The target was a TfoX N-terminal domain-containing protein from Bacillaceae. Its site comprised strands and adjoining loops bearing aromatic, aliphatic and charged side chains, and the binder was a 123-residue nanobody. All structures and binding effects described here were computed, not measured.

Target sequence: MEGTIERFESLRTELINHYEATKGSIFGHKGLKVQGKVFVFYNEPNIVVKLKSDDVVRALKLNGAKNFDPMGGKPMREWVEIPYGDHQQWFEYSLKGMAYVKSLLKK

Starting nanobody: QVQLVETGGGLVQAGGSLRLSCAASGSTSSIAMLGWFRQAPGKEREFVATISVSDGTTYYADSVKGRFTISRDNGKNMVYLQMHSLKPEDTAIYYCAALVPSPYRGRGMNEYWGQGTQVTVSS

Residues were numbered sequentially along each chain, not by an antibody scheme. In the starting model, binder Met33, Phe37, Thr50, Ala97, Leu99 and Glu111 surrounded target Phe27. Binder Ala32 and Pro101 met the target loop at Pro70 and Met71, while binder Met109 lay in a hydrophobic patch. Each variant was made from, and compared with, the best design so far, called the working design.

The predicted effect of Arg105Gln, in CDR3, on binding was neutral. The arginine had rested against target Glu78, close to the like charge of target Arg77, whereas glutamine made no lasting contact. Relief of repulsion may have offset the lost contact. The replacement was not kept.

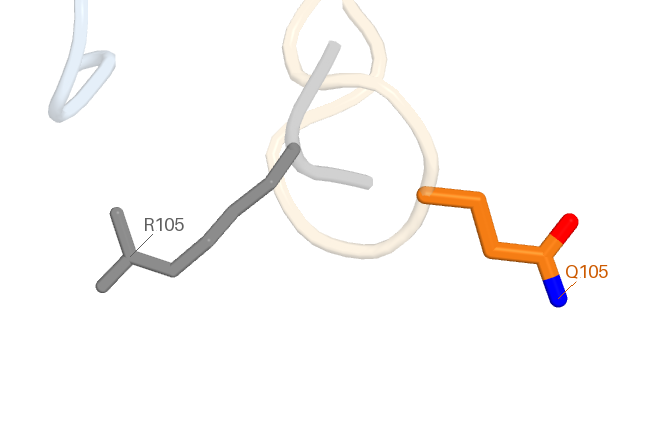
Arg105Gln, with the old side chain in gray laid onto the new pose and the new one in orange; target residues, otherwise blue, are too distant to appear. Here and below, any dashes link polar atoms that lie close in one sampled model; a bond that most other predictions lack is treated as absent in the text.

Ala32Ser, in CDR1, sharply lowered predicted binding. Alanine had sat against target Pro70 and Met71, and the variant could not be placed reliably on the target. A hydroxyl was probably ill suited to this nonpolar contact.

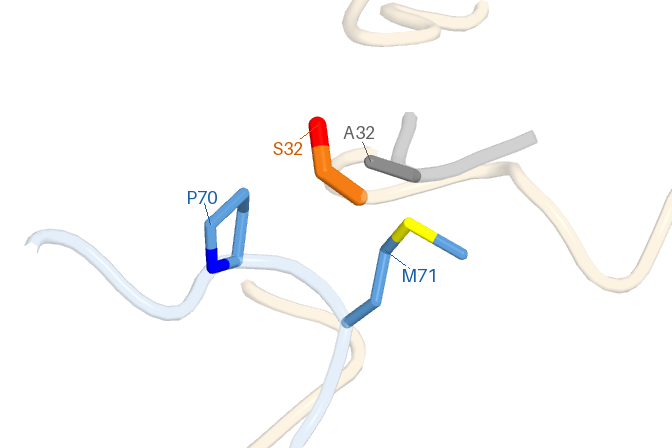
Ala32Ser beside target Pro70 and Met71.

Ile31Pro/Glu111Asp greatly reduced modelled binding. Ile31 in CDR1 had only grazed target Met71, while Glu111 in CDR3 had contacted target Phe27 and hydrogen-bonded to its backbone. No dependable complex emerged. Proline might have distorted CDR1, or the shorter acid might have altered the hydrogen bond, but this variant could not separate the two.

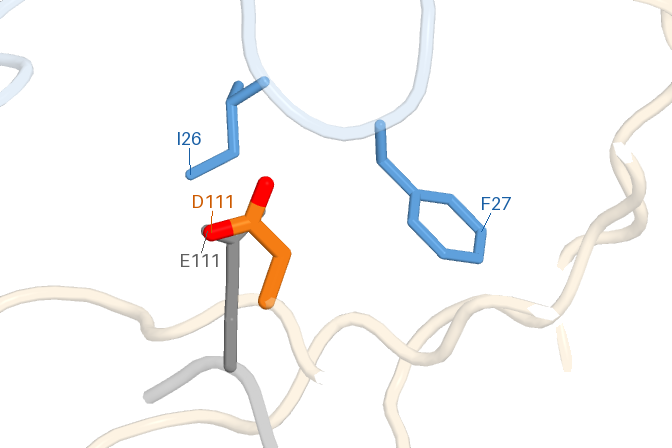
Glu111Asp beside target Ile26 and Phe27.

Computed against the working design, Ile31Phe/Gly108Asp was flat for binding and was not retained. Phe31 stayed as marginal to target Met71 as isoleucine had been. In CDR3, Asp108 replaced glycine's slight contacts with a salt bridge to target Lys50. Binder Arg107 gained a backbone hydrogen bond to target Trp79, while binder Gly106 lost one to target Glu78, so gains and losses may have cancelled.

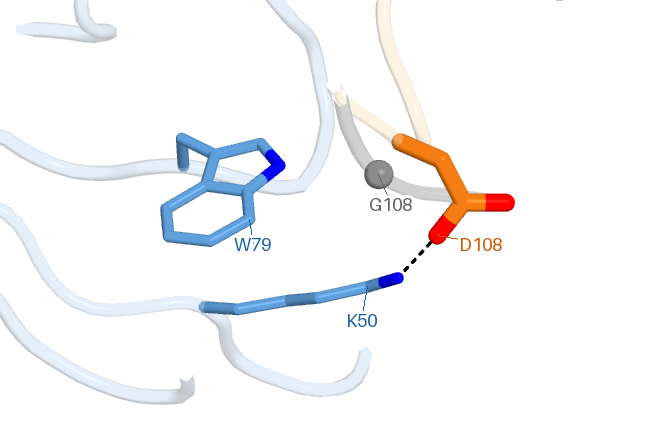
Gly108Asp beside target Lys50 and Trp79.

Ala32Arg severely weakened predicted binding. The small methyl group against target Pro70 and Met71 gave way to a long, charged side chain, and the binding mode became uncertain. Together with the serine result, this suggested that the position needed to be both small and nonpolar.

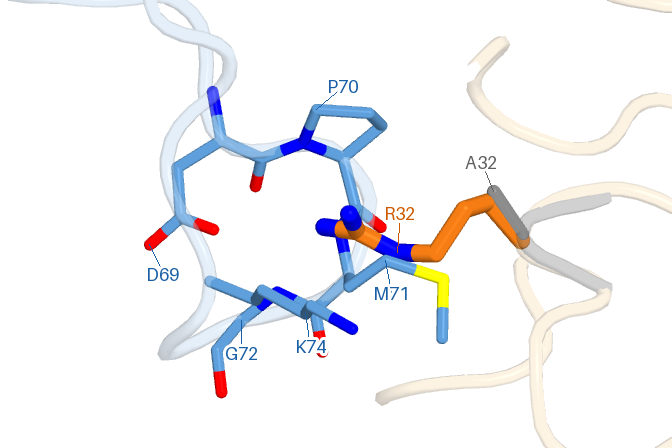
Ala32Arg, laid onto the earlier design's pose, with target Asp69, Pro70, Met71, Gly72 and Lys74.

The effect of Pro101Val, in CDR3, on computed binding was favorable, and this variant became the working design. Valine met the same target residues as proline: Pro70, Met71 and Met76. Backbone hydrogen bonds from binder Gly106 to target Glu78 and from binder Arg107 to target Lys50 disappeared. The contacts therefore did not explain the gain, although valine may have fitted the nonpolar surface better or relaxed the loop.

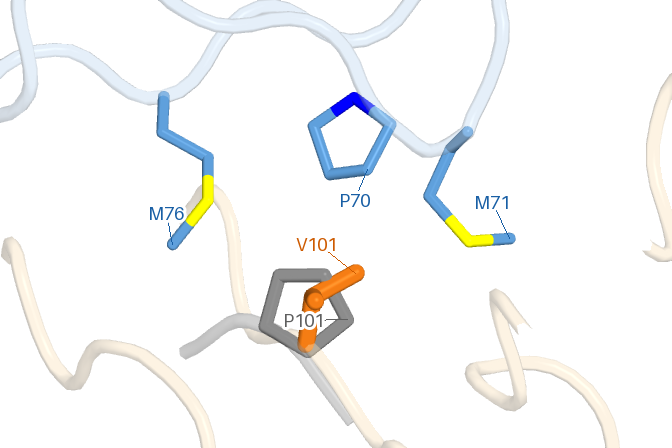
Pro101Val beside target Pro70, Met71 and Met76.

Met109Leu/Glu111Asp, both in CDR3, raised predicted binding and was carried forward. Leucine retained methionine's contacts with target Ile26, Phe41, Met76 and Trp79 and also reached Phe68. Aspartate preserved glutamate's contacts with target Ile26 and Phe27, including the backbone hydrogen bond, and binder Ala32 regained contact with target Met71. A better-filled hydrophobic patch was a plausible cause, though neither replacement was isolated. The tolerance of aspartate here pointed toward Ile31Pro as the earlier liability.

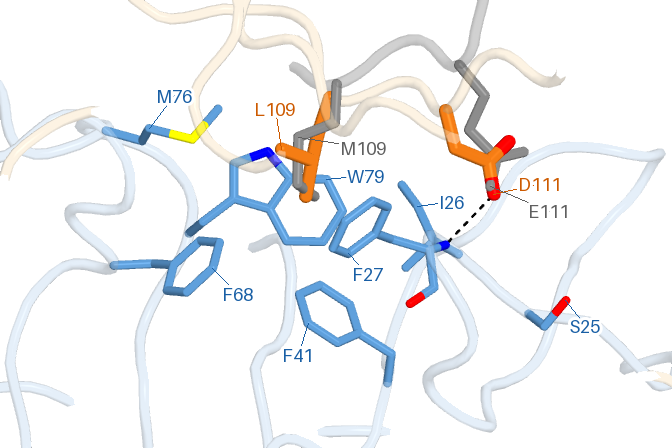
Met109Leu/Glu111Asp among target Ile26, Phe27, Phe41, Phe68, Met76 and Trp79.

Ser30Ile/Leu109Val reduced expected binding by a wide margin. Position 30 in CDR1 only brushed target Met71 with either side chain. Val109 still met target Ile26, Met76 and Trp79 but no longer reached Phe41 or Phe68. Valine was probably too short for the patch, although a contribution from Ile30 could not be excluded.

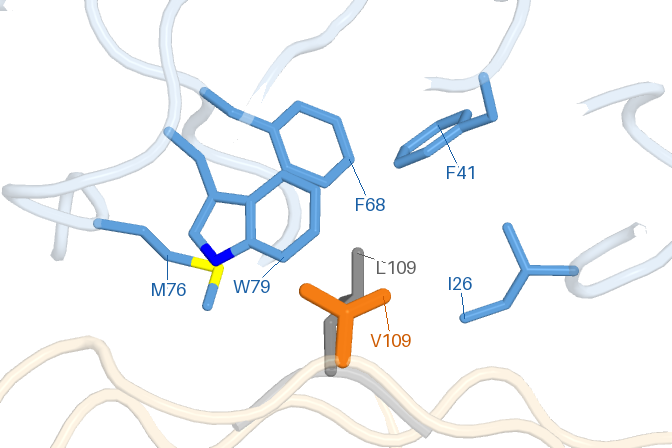
Leu109Val among target Ile26, Phe41, Phe68, Met76 and Trp79.

Relative to the working design, the computed outcome of Ile31Val/Asp111Pro was strongly negative for binding. Position 31 remained peripheral to target Met71. Pro111 lost the hydrogen bond to the target Phe27 backbone and kept only faint contact with Ile26 and Phe27. Binder Leu109 also parted from target Trp79, while binder Phe47 gained contact with target Gly28. Proline, which lacks a polar side chain and constrains the backbone, was the likelier cause.

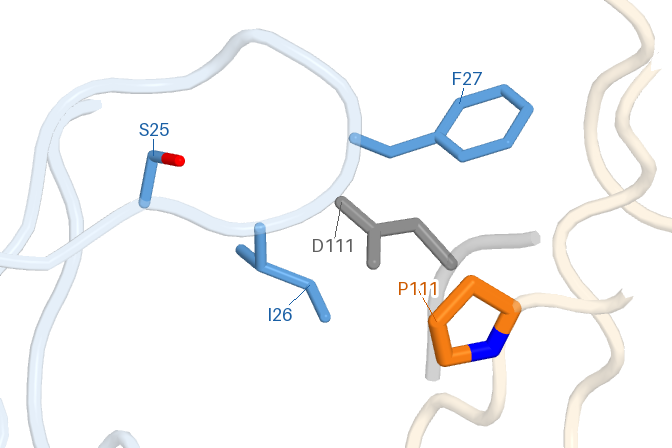
Asp111Pro beside target Ser25, Ile26 and Phe27.

Gly108Phe weakened modelled binding. Glycine had scarcely reached target Met76, whereas the ring lay against target Lys50 and Leu104. Hydrogen bonds also appeared from binder Ser54 to the target Met71 backbone and from the binder Gly106 backbone to target Lys50. These additions did not account for the decline, which may have reflected the loss of glycine's flexibility.

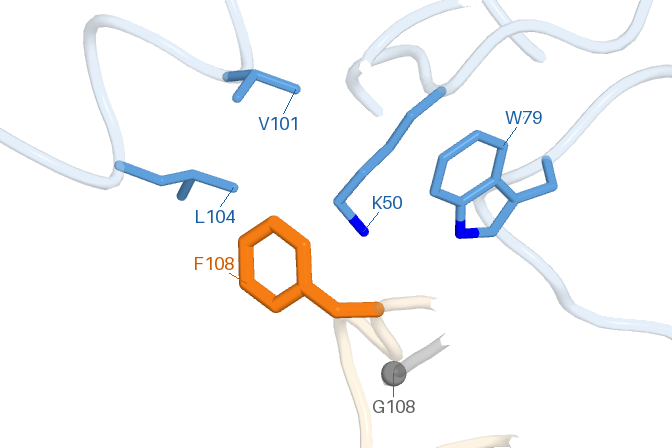
Gly108Phe with target Lys50, Trp79, Val101 and Leu104.

The predicted effect of Ser30Ala/Ser54Lys on binding was detrimental. Position 30 again remained at the edge of target Met71. In CDR2, Ser54 had skirted target Pro70, Met71 and Gly72; lysine lay along the latter two and hydrogen-bonded to the target Asp69 backbone. Binder Gly106 gained a backbone hydrogen bond to target Lys50. The richer contacts left the loss unexplained, and it could not be assigned to either replacement.

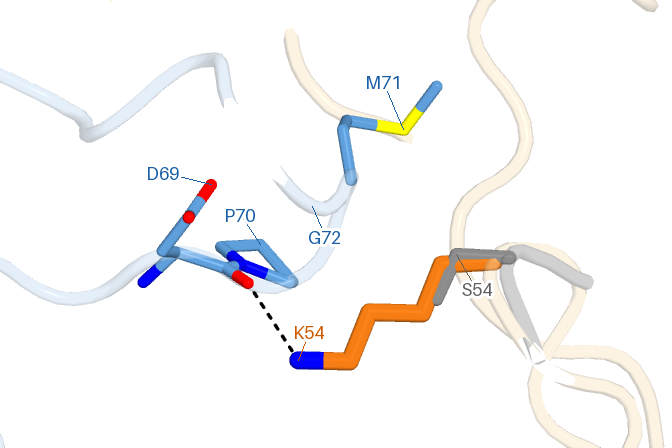
Ser54Lys beside target Asp69, Pro70, Met71 and Gly72.

Val101Trp steeply lowered computed binding. Tryptophan kept valine's contacts with target Met71 and Met76 but lost Pro70, and binder Leu109 lost target Phe68. A new hydrogen bond from binder Ser54 to the target Met71 backbone did not compensate. The bulky ring probably disturbed the fit of the neighboring hydrophobic contacts.

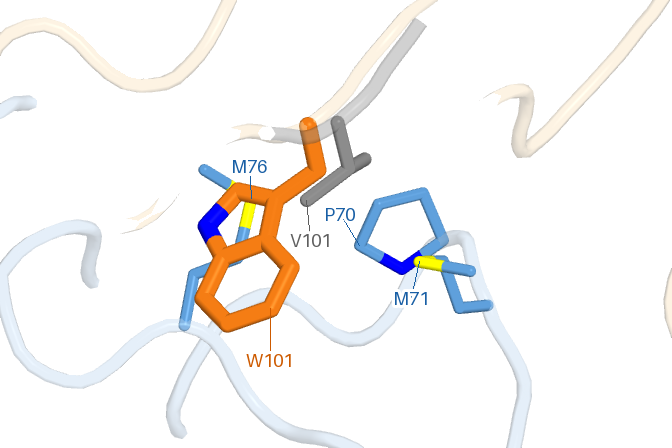
Val101Trp beside target Pro70, Met71 and Met76.

Ser29Leu/Ser52Arg boosted predicted binding and became the working design. Leu29 in CDR1, like serine, only skimmed target Met71. Arg52 in CDR2 came lightly against target Pro70, where serine had made no consistent contact. Elsewhere, binder Ser54 gained a hydrogen bond to the target Met71 backbone, and framework Trp113 joined the residues around target Phe27. The benefit thus appeared to be indirect.

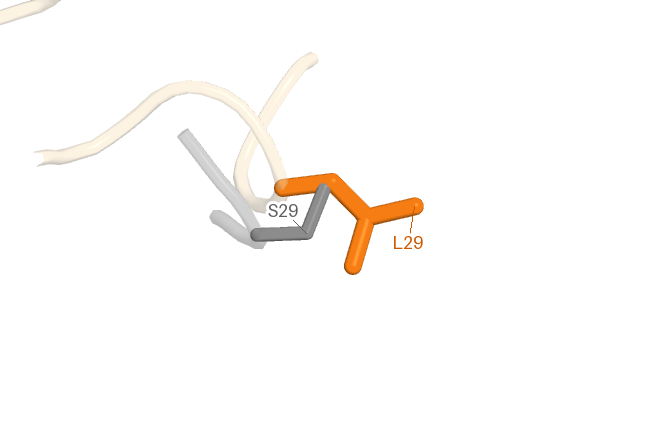
Ser29Leu, with no target residue near enough to be drawn.

Computed against this working design, the reversion Leu29Ser was flat for binding, and leucine stayed. Serine gave up the slight contact with target Met71 at no evident cost. Because Arg52 was still present, the result pointed to it as the main source of the preceding gain.

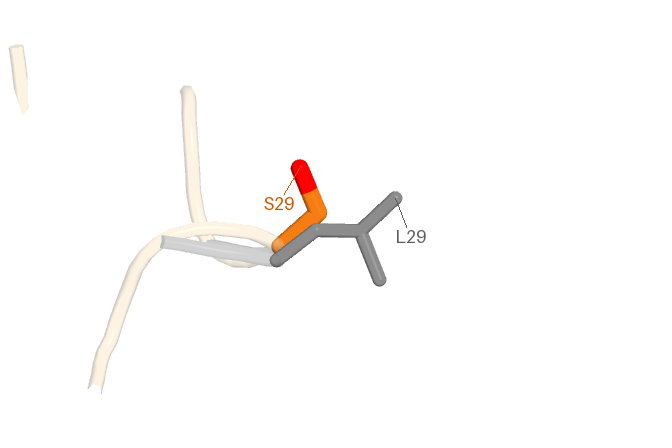
Leu29Ser, with no target residue within drawing range.

Asn110Asp, in CDR3, left modelled binding about as it was and was not adopted. Asparagine had made glancing contact with target Ile26 and Lys37, and aspartate formed a salt bridge with that lysine. The cost of stripping water from the charges may have balanced their attraction.

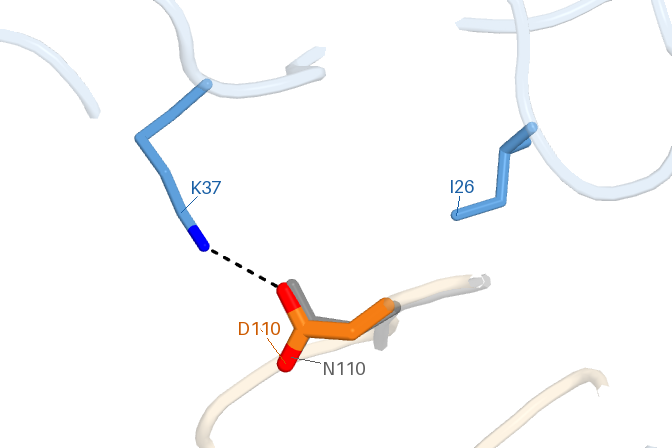
Asn110Asp beside target Ile26 and Lys37.

The effect of Gly108Phe/Asn110Asp on predicted binding was neutral, and the working design was unchanged. Asp110 again paired with target Lys37. Where glycine had only approached target Met76, Phe108 met target Lys37, Lys50, Val101, Leu104 and Leu105, while binder Asp111 lost its packing against target Phe27. Phenylalanine was better tolerated than before, perhaps because of Asp110 or the replacements adopted since, but its broader contact brought no advantage.

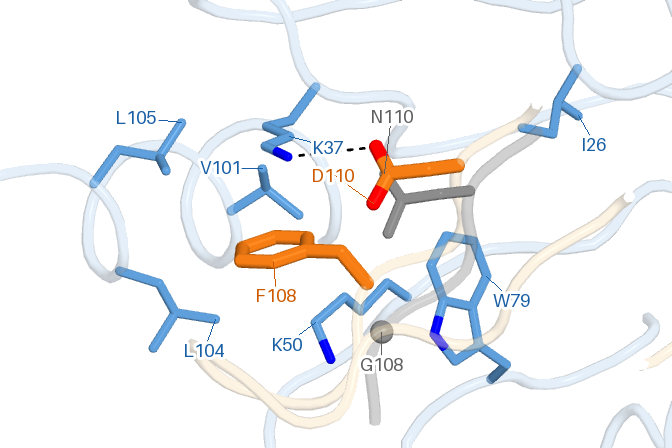
Gly108Phe/Asn110Asp with target Ile26, Lys37, Lys50, Trp79, Val101, Leu104 and Leu105.

The best design overall carried Ser29Leu/Ser52Arg/Pro101Val/Met109Leu/Glu111Asp. Its predicted binding was far better than that of the starting nanobody, and its interface was modelled with confidence.

Final nanobody: QVQLVETGGGLVQAGGSLRLSCAASGSTLSIAMLGWFRQAPGKEREFVATIRVSDGTTYYADSVKGRFTISRDNGKNMVYLQMHSLKPEDTAIYYCAALVVSPYRGRGLNDYWGQGTQVTVSS

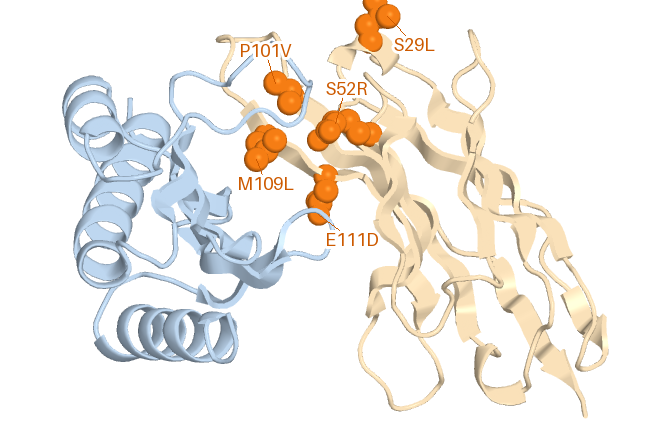
The final complex, with the target in pale blue, the binder in pale orange and side chains that differ from the start as orange spheres.

Overall, the predictions favored a closely fitted, mostly hydrophobic interface. Target Phe27 was enclosed by binder Met33, Phe37, Thr50, Ala97, Leu99 and Trp113, with an acidic residue at binder position 111 hydrogen-bonding to its backbone. Leucine at binder position 109 suited the patch formed by target Ile26, Phe41, Phe68, Met76 and Trp79. Facing the target loop around Pro70 and Met71, the models preferred alanine at binder position 32 and a compact valine at 101, supported by Arg52 and Ser54.

The predictions disfavored polar or large residues at binder position 32 and tryptophan at 101. On the less certain evidence of paired replacements, they also disfavored valine at 109, lysine at 54 and proline at 31 or 111. Salt bridges to target Lys37 or Lys50 and an aromatic ring at binder position 108 added contacts without improving predicted binding, so fit within the hydrophobic center appeared to matter more than extending the interface.